The target is an archaeal protein containing an ArnR1-like winged helix-turn-helix domain.

Target sequence: MLNNYSDEEIKADIMYKLMRRGCWGAKYLPLESLVYWLSKKIKKNGKRIRKLIKELIKEGYLLAHKGGKTISLNPSLSNEIIKYIERIIG

Starting sequence of the 64-residue minibinder: RRRRRLRLFLSPEGLREARAYFRRSGVSDDTVSILLAAAARSGDEASVERIYRFFRRFFGRDEQ

Structure prediction before any mutation:
Amino acid sequence: MLNNYSDEEIKADIMYKLMRRGCWGAKYLPLESLVYWLSKKIKKNGKRIRKLIKELIKEGYLLAHKGGKTISLNPSLSNEIIKYIERIIG
Amino acid sequence: RRRRRLRLFLSPEGLREARAYFRRSGVSDDTVSILLAAAARSGDEASVERIYRFFRRFFGRDEQ
Repeated sequence: MLNNYSDEEIKADIMYKLMRRGCWGAKYLPLESLVYWLSKKIKKNGKRIRKLIKELIKEGYLLAHKGGKTISLNPSLSNEIIKYIERIIG
Repeated sequence: RRRRRLRLFLSPEGLREARAYFRRSGVSDDTVSILLAAAARSGDEASVERIYRFFRRFFGRDEQ
């Protein structure tokens, strides 16, 4: 049975994946790499994942670099990010 | 898998021990440093416990 994830659960997983790789501030990751990994694990098409990444950038949790081609976690909101992840998928 | 790291969190020794503990789970040292610094800035035991609980639950491996 395929996993049924809410938007908030996918957002939490996005940030969790960046945390595992240490992508904070100026240490950024190609957006396409993240979309690829998430699409493979949670069986979601990349369109929804890209939309949720853009929402996280608008909300301030992620930083966009190189015209949006790379992203990282916002270290100024590190405490808020861990609370988000713990609340949603804890 | 010791819990006394919560007490040592604000010291260089505590940071070193936390990093060693969580490196076995594949978590980047940068993430450990960022989150431990956030806990230190908050300055309370509840925030420290939250961060250690978060690391154990989401980054640690439960070796049963």

The site on the target brings together two stretches of helix and loop, one from Tyr16 to Lys27 and the other from Pro75 to Gly90. All structures and binding effects described here are computed predictions, not experimental findings. Each candidate is made from the best design so far and compared with it, beginning with the starting design, which has no reliably predicted position on the target.

What does glutamate in place of Asp30 do in the binder's third helix? Predicted binding is about the same. The side chain grows longer and keeps its negative charge, but the binder still finds no definite position.

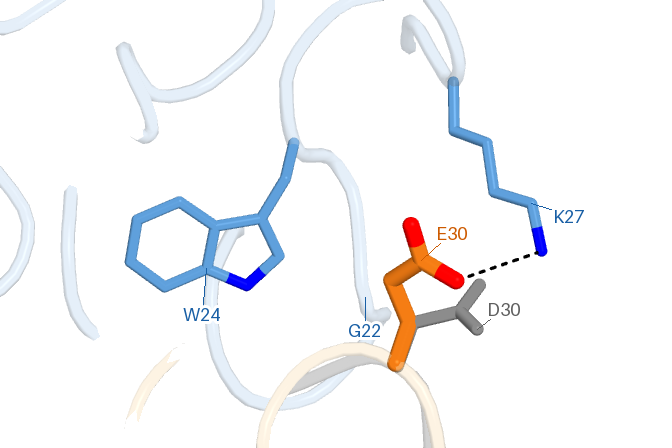
Glutamate in place of Asp30 near target Gly22, Trp24 and Lys27, with the old side chain gray, the new one orange and target residues blue. Throughout, dashed lines are the polar contacts of just the one model drawn; only those that persist from model to model count as bonds in the text.

How about threonine in place of Ile34 in that helix, with glycine in place of Asp62 in a loop? The candidate ranks about level with the start. Neither design docks reliably, so there are no contacts to compare.

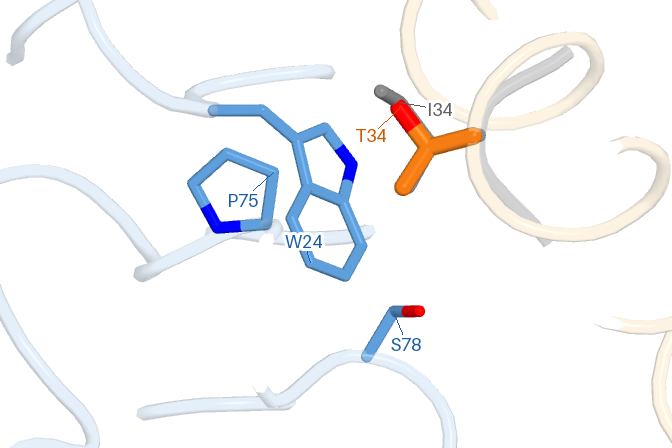
Threonine in place of Ile34, with target Trp24, Pro75 and Ser78.

What follows from methionine in place of Leu35 and proline in place of Arg57? This candidate ranks worse, and its placement remains uncertain. Proline could disrupt the binder's fourth helix, but its effect cannot be separated from that of methionine in the third.

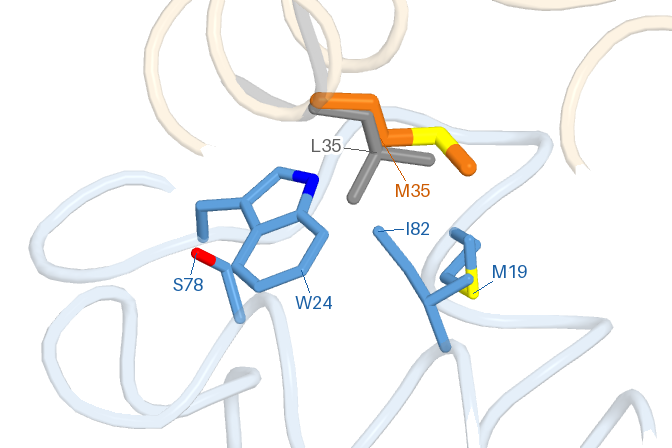
Methionine in place of Leu35, with target Met19, Trp24, Ser78 and Ile82.

What if proline in place of Ser28, in a binder loop, accompanies glutamate in place of Asp30? Predicted binding is stronger, and both substitutions are carried forward. The binder now takes a definite position: Pro28 rests against target Arg20, Arg21 and Gly22, while Glu30 touches target Gly22 and forms a salt bridge with Lys27. Since glutamate alone makes little difference, proline appears decisive, at least alongside it. Its ring may stiffen the loop in a shape that suits the target.

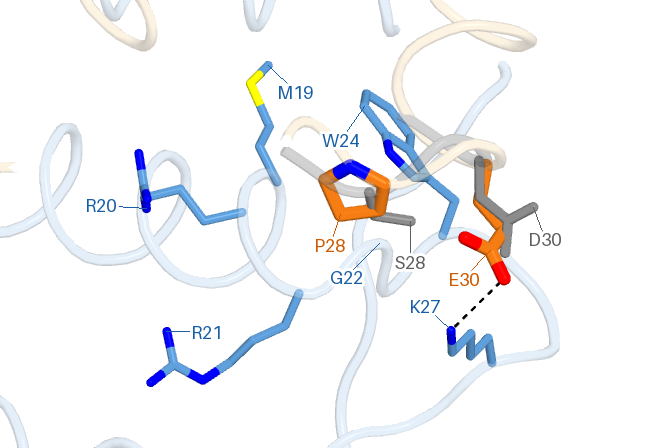
Proline in place of Ser28 and glutamate in place of Asp30, with target Met19, Arg20, Arg21, Gly22, Trp24 and Lys27.

How does leucine in place of Arg61 fare, in the binder's terminal loop? The ranking is essentially unchanged, and the substitution is set aside. Neither side chain keeps in contact with the target, and binder Phe59 loses its contact with target Tyr16 at no evident cost.

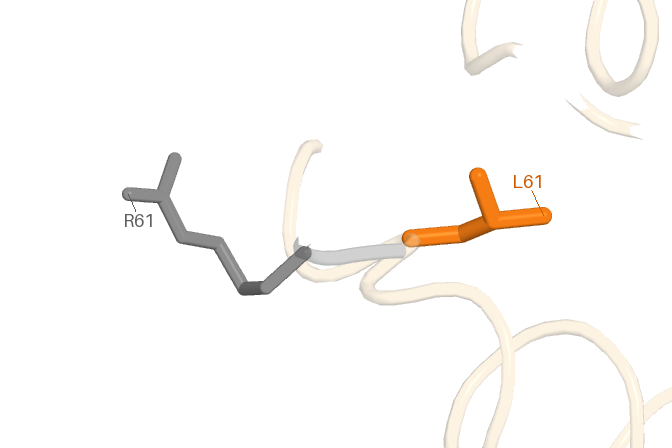
Leucine in place of Arg61, with the old binder laid onto the new pose and no target residue close enough to draw.

What comes of threonine in place of Ile34 together with isoleucine in place of Val48? The candidate is predicted to bind about as well as the best design so far. Threonine keeps isoleucine's contacts with target Trp24 and Pro75, while binder position 48, in the fourth helix, makes no lasting contact either way.

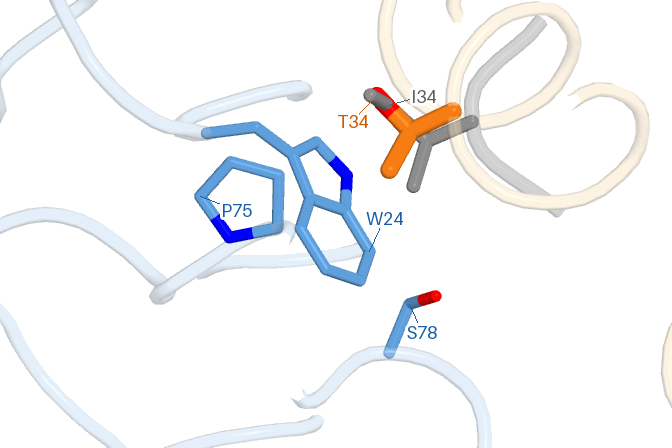
Threonine in place of Ile34, beside target Trp24, Pro75 and Ser78.

And glutamine in place of Phe58 with valine in place of Phe59, both in the fourth helix? Predicted binding hardly moves. Gln58 still touches target Tyr16 but loses the backbone hydrogen bond to it and the contact with target Ile89. Val59 keeps target Arg20 while giving up Tyr16 and Met19. New packing may compensate, as binder Phe54 reaches target Ile89 and Gly90, and binder Phe55 reaches target Tyr16.

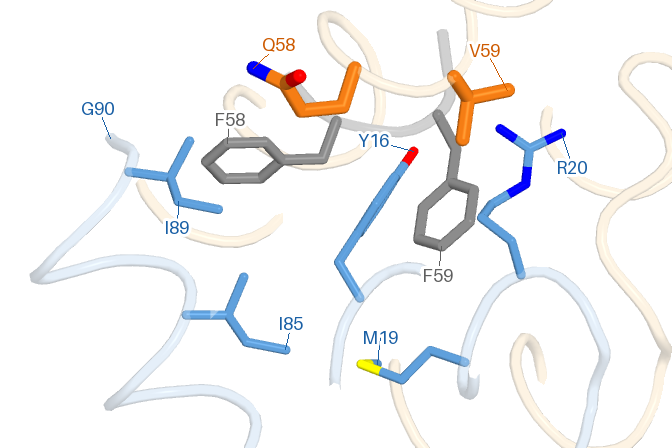
Glutamine in place of Phe58 and valine in place of Phe59, with target Tyr16, Met19, Arg20, Ile85, Ile89 and Gly90.

What is the effect of asparagine in place of Thr31, in the third helix? The result is a poorer predicted binder. Threonine lies against target Met19 and hydrogen-bonds to its backbone and to target Trp24; with asparagine, the binder has no dependable placement. Asparagine can also form hydrogen bonds, so threonine's shorter reach and branched shape probably matter.

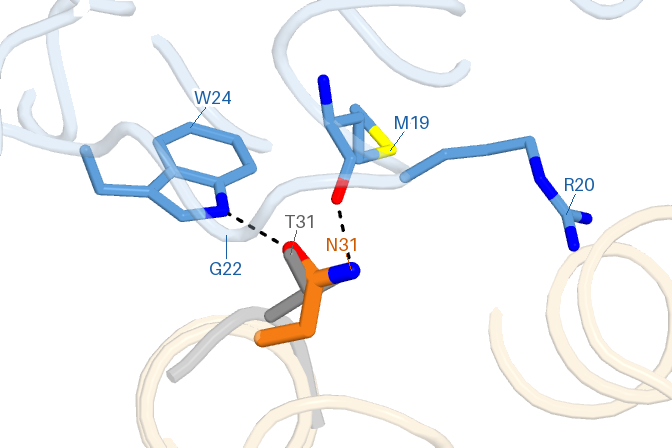
Asparagine in place of Thr31, with target Met19, Arg20, Gly22 and Trp24.

What happens with leucine in place of both Phe58 and Arg61? Predicted binding is far stronger, and this becomes the best design so far. Leu58 retains the packing and backbone hydrogen bond with target Tyr16 but leaves Ile89, while Leu61 makes no steady contact. Because Leu61 alone changes little, Leu58 is the likelier cause, though the pair may cooperate.

A smaller nonpolar side chain may let the helices settle differently. Binder Ile34 now meets target Ser78, binder Arg41 hydrogen-bonds to target Asn79, and binder Phe54 touches target Glu86. Binder Arg50 also escapes the nearby positive charge of target Lys83, although binder Leu35 loses target Trp24 and Ile82.

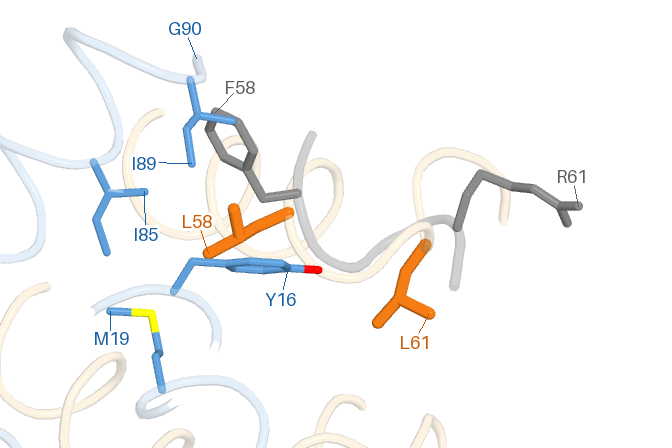
Leucine in place of Phe58 and of Arg61, with target Tyr16, Met19, Ile85, Ile89 and Gly90.

How does the fourth helix take tryptophan in place of Phe55 and tyrosine in place of Phe59? The candidate ranks far worse. Phe55 had packed against target Met19 and Ile82, and Phe59 against target Met19 and Arg20; now the binder cannot be placed with confidence. Larger rings bearing polar groups may fit this largely nonpolar patch poorly, though neither substitution is tested alone.

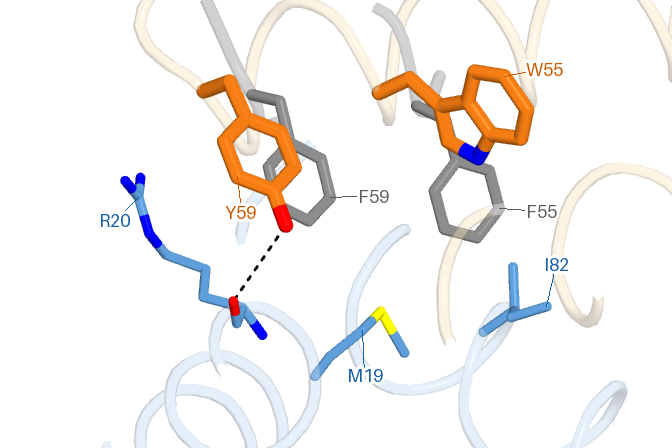
Tryptophan in place of Phe55 and tyrosine in place of Phe59, with target Met19, Arg20 and Ile82.

What about leucine in place of Phe54, in the same helix? This candidate is predicted to bind better, and the substitution is kept. Phenylalanine touches target Ile82, Ile85 and Glu86, whereas leucine touches only Glu86. Binder Arg50, however, gains packing against target Glu86, its salt-bridge partner. Less bulk may allow that charged pair to sit more snugly.

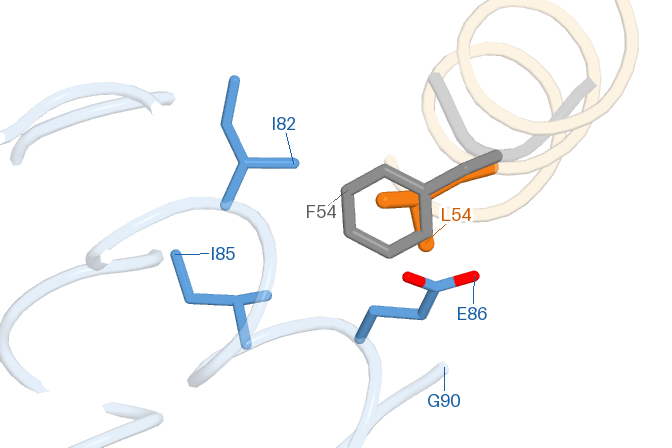
Leucine in place of Phe54, with target Ile82, Ile85, Glu86 and Gly90.

What do phenylalanine in place of Arg5 and arginine in place of Leu10 do in the first helix? Predicted binding is far weaker. Neither position holds on to the target before or after, so direct contacts do not explain it. Elsewhere, binder Ile34, Leu54 and Phe55 lose target Ser78, Glu86 and Met19 respectively, while binder Leu35 and Leu54 pick up target Ile82. A disturbance of the binder's own fold is one possibility.

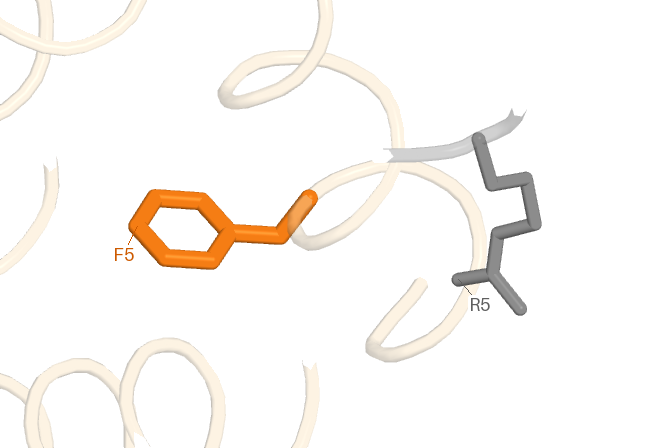
Phenylalanine in place of Arg5, with the old binder laid onto the new pose and no target residue close enough to draw.

Where does threonine in place of both Ser11 and Ile34 leave the design? It is a far poorer predicted binder. Binder position 11, in a loop, stays off the interface. Thr34 keeps target Trp24 but trades Ser78 for Pro75. Despite some new packing elsewhere, binder Arg41 loses its hydrogen bond to target Asn79, and binder Phe55 leaves target Met19 and Ile82.

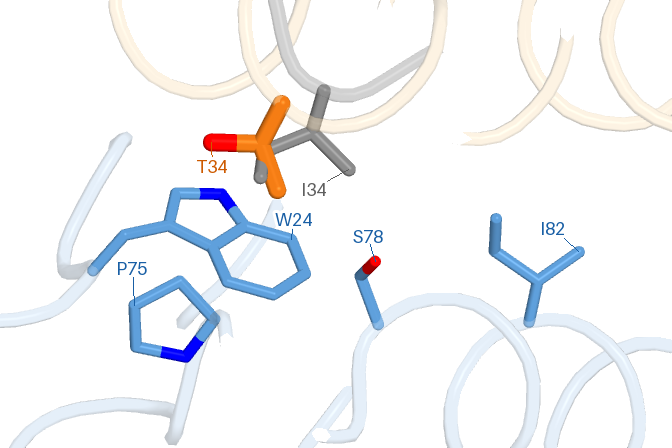
Threonine in place of Ile34, with target Trp24, Pro75, Ser78 and Ile82.

What does threonine in place of Ile34 do by itself? It too ranks far worse. The trade of target Ser78 for Pro75 recurs, as do the losses at binder Arg41 and Phe55, so this substitution is enough to cause them. It is tolerated in earlier designs, which lack the contacts with target Ser78 and Asn79 made by binder Ile34 and Arg41. The larger, nonpolar isoleucine therefore seems to support the newer arrangement in particular.

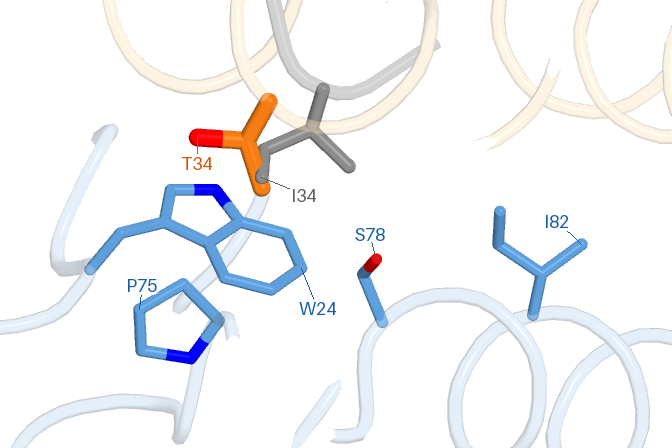
Threonine in place of Ile34, shown among target Trp24, Pro75, Ser78 and Ile82.

How does isoleucine in place of Pro28 compare? The candidate is predicted to bind far worse. Proline's packing against target Arg20, Arg21 and Gly22 gives way to an uncertain placement of the whole binder. Since serine here also leaves the placement unsettled, proline's constrained backbone probably matters more than nonpolar character alone.

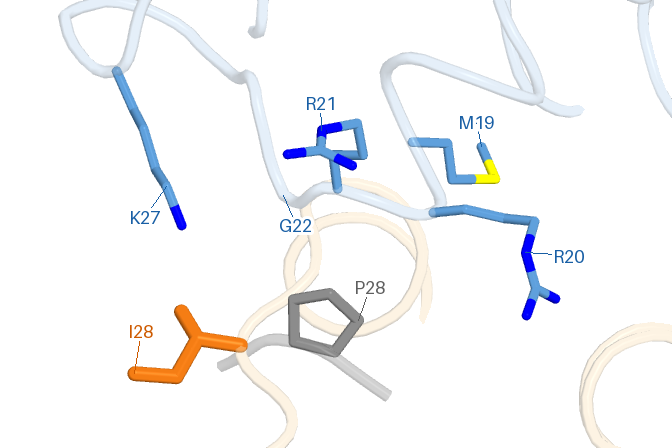
Isoleucine in place of Pro28, laid onto the earlier design's pose, with target Met19, Arg20, Arg21, Gly22 and Lys27.

What do threonine in place of Ile34 and glycine in place of Asp62 do to the best design so far? Predicted binding is much weaker. Thr34 touches only target Trp24, and the bond from binder Arg41 to target Asn79 disappears again. Binder position 62 has no regular target partner, and threonine alone could account for the decline.

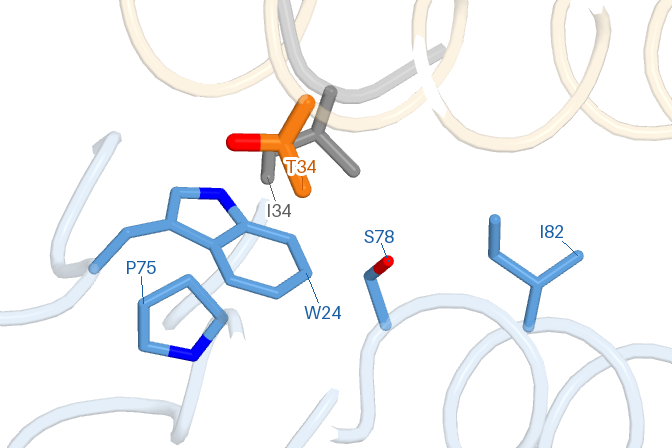
Threonine in place of Ile34, alongside target Trp24, Pro75, Ser78 and Ile82.

What results from alanine in place of Arg16 and arginine in place of Tyr21, in the binder's second helix? The candidate ranks far worse. Neither position engages the target before or after, yet binder Ile34 loses target Ser78 and binder Phe55 loses target Met19 and Ile82. Binder Leu35 and Leu54 meet that isoleucine instead. The effect seems indirect, perhaps through how the binder's helices pack together.

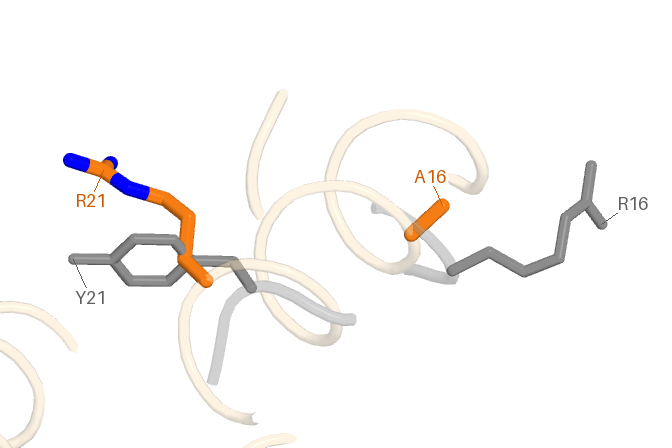
Alanine in place of binder Arg16 and arginine in place of binder Tyr21, with no target residue close enough to draw.

How do leucine in place of Glu30 and tyrosine in place of Arg50 fare? Together they give a far poorer predicted binder. Leu30 touches target Trp24 and Lys27, and Tyr50 packs against and hydrogen-bonds to target Glu86, but the salt bridges to Lys27 and Glu86 are gone. So are the hydrogen bonds from binder Arg41 to target Ser78 and from the binder's Leu58 backbone to target Arg20. Lost charge pairing is a plausible cause, though each substitution's share is unknown.

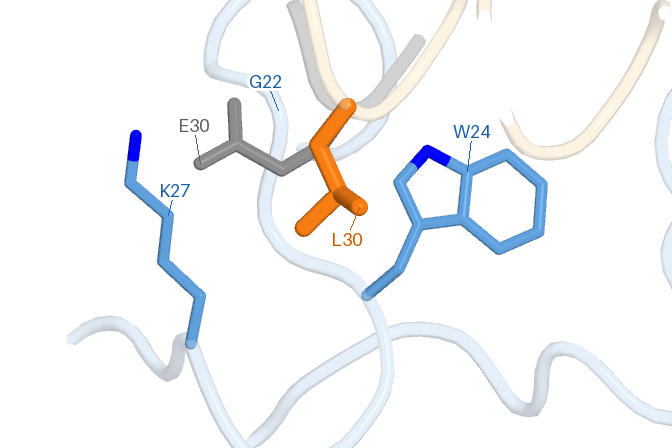
Leucine in place of Glu30, with target Gly22, Trp24 and Lys27.

What of tyrosine in place of both Phe55 and Phe59? Predicted binding is far weaker. Phe55 had rested on target Met19 and Ile82, and Phe59 on target Arg20, but this candidate has no reliable docking position. Each ring gains only a hydroxyl, suggesting that at least one position lacks the room or a polar partner for it.

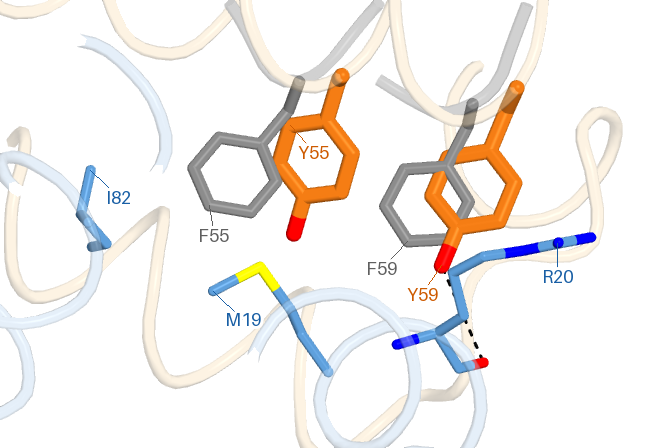
Tyrosine in place of Phe55 and of Phe59, with target Met19, Arg20 and Ile82.

The best design overall carries Pro28, Glu30, Leu54, Leu58 and Leu61. It ranks far better than the start and has a confidently predicted interface.

Final sequence: RRRRRLRLFLSPEGLREARAYFRRSGVPDETVSILLAAAARSGDEASVERIYRLFRRLFGLDEQ

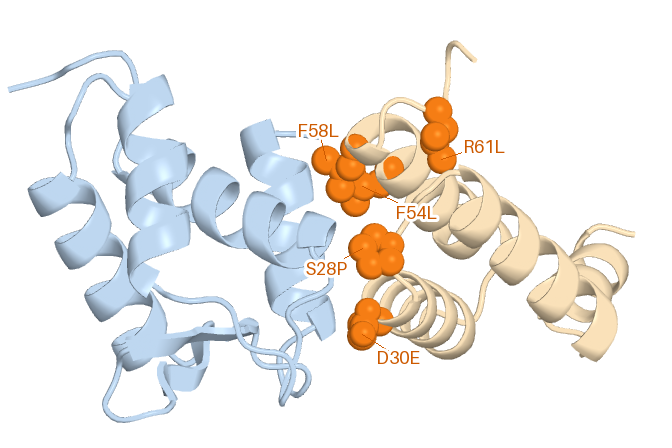
The whole final complex, with the target pale blue, the binder pale orange and side chains that differ from the start as orange spheres.

At one end of the site, the predictions favor proline at binder position 28 against target Arg20 to Gly22, glutamate at 30 paired with target Lys27, and threonine at 31 bonded to target Met19 and Trp24. Further along the third helix, they favor isoleucine at 34 against target Trp24 and Ser78, with binder Arg41 hydrogen-bonding to target Ser78 and Asn79.

In the binder's fourth helix, they favor arginine at 50 and leucine at 54 facing target Glu86, and leucine at 58 against target Tyr16 and Ile85. Phenylalanines at 55 and 59 cover target Met19, Ile82 and Arg20.

The predictions argue against replacing binder Pro28 with isoleucine, Thr31 with asparagine or, in the finished interface, Ile34 with threonine. They also disfavor removing the salt bridges together or putting larger, more polar rings at both 55 and 59. The binder's first two helices call for care as well, since the paired substitutions tried there greatly weaken predicted binding without steadily touching the target.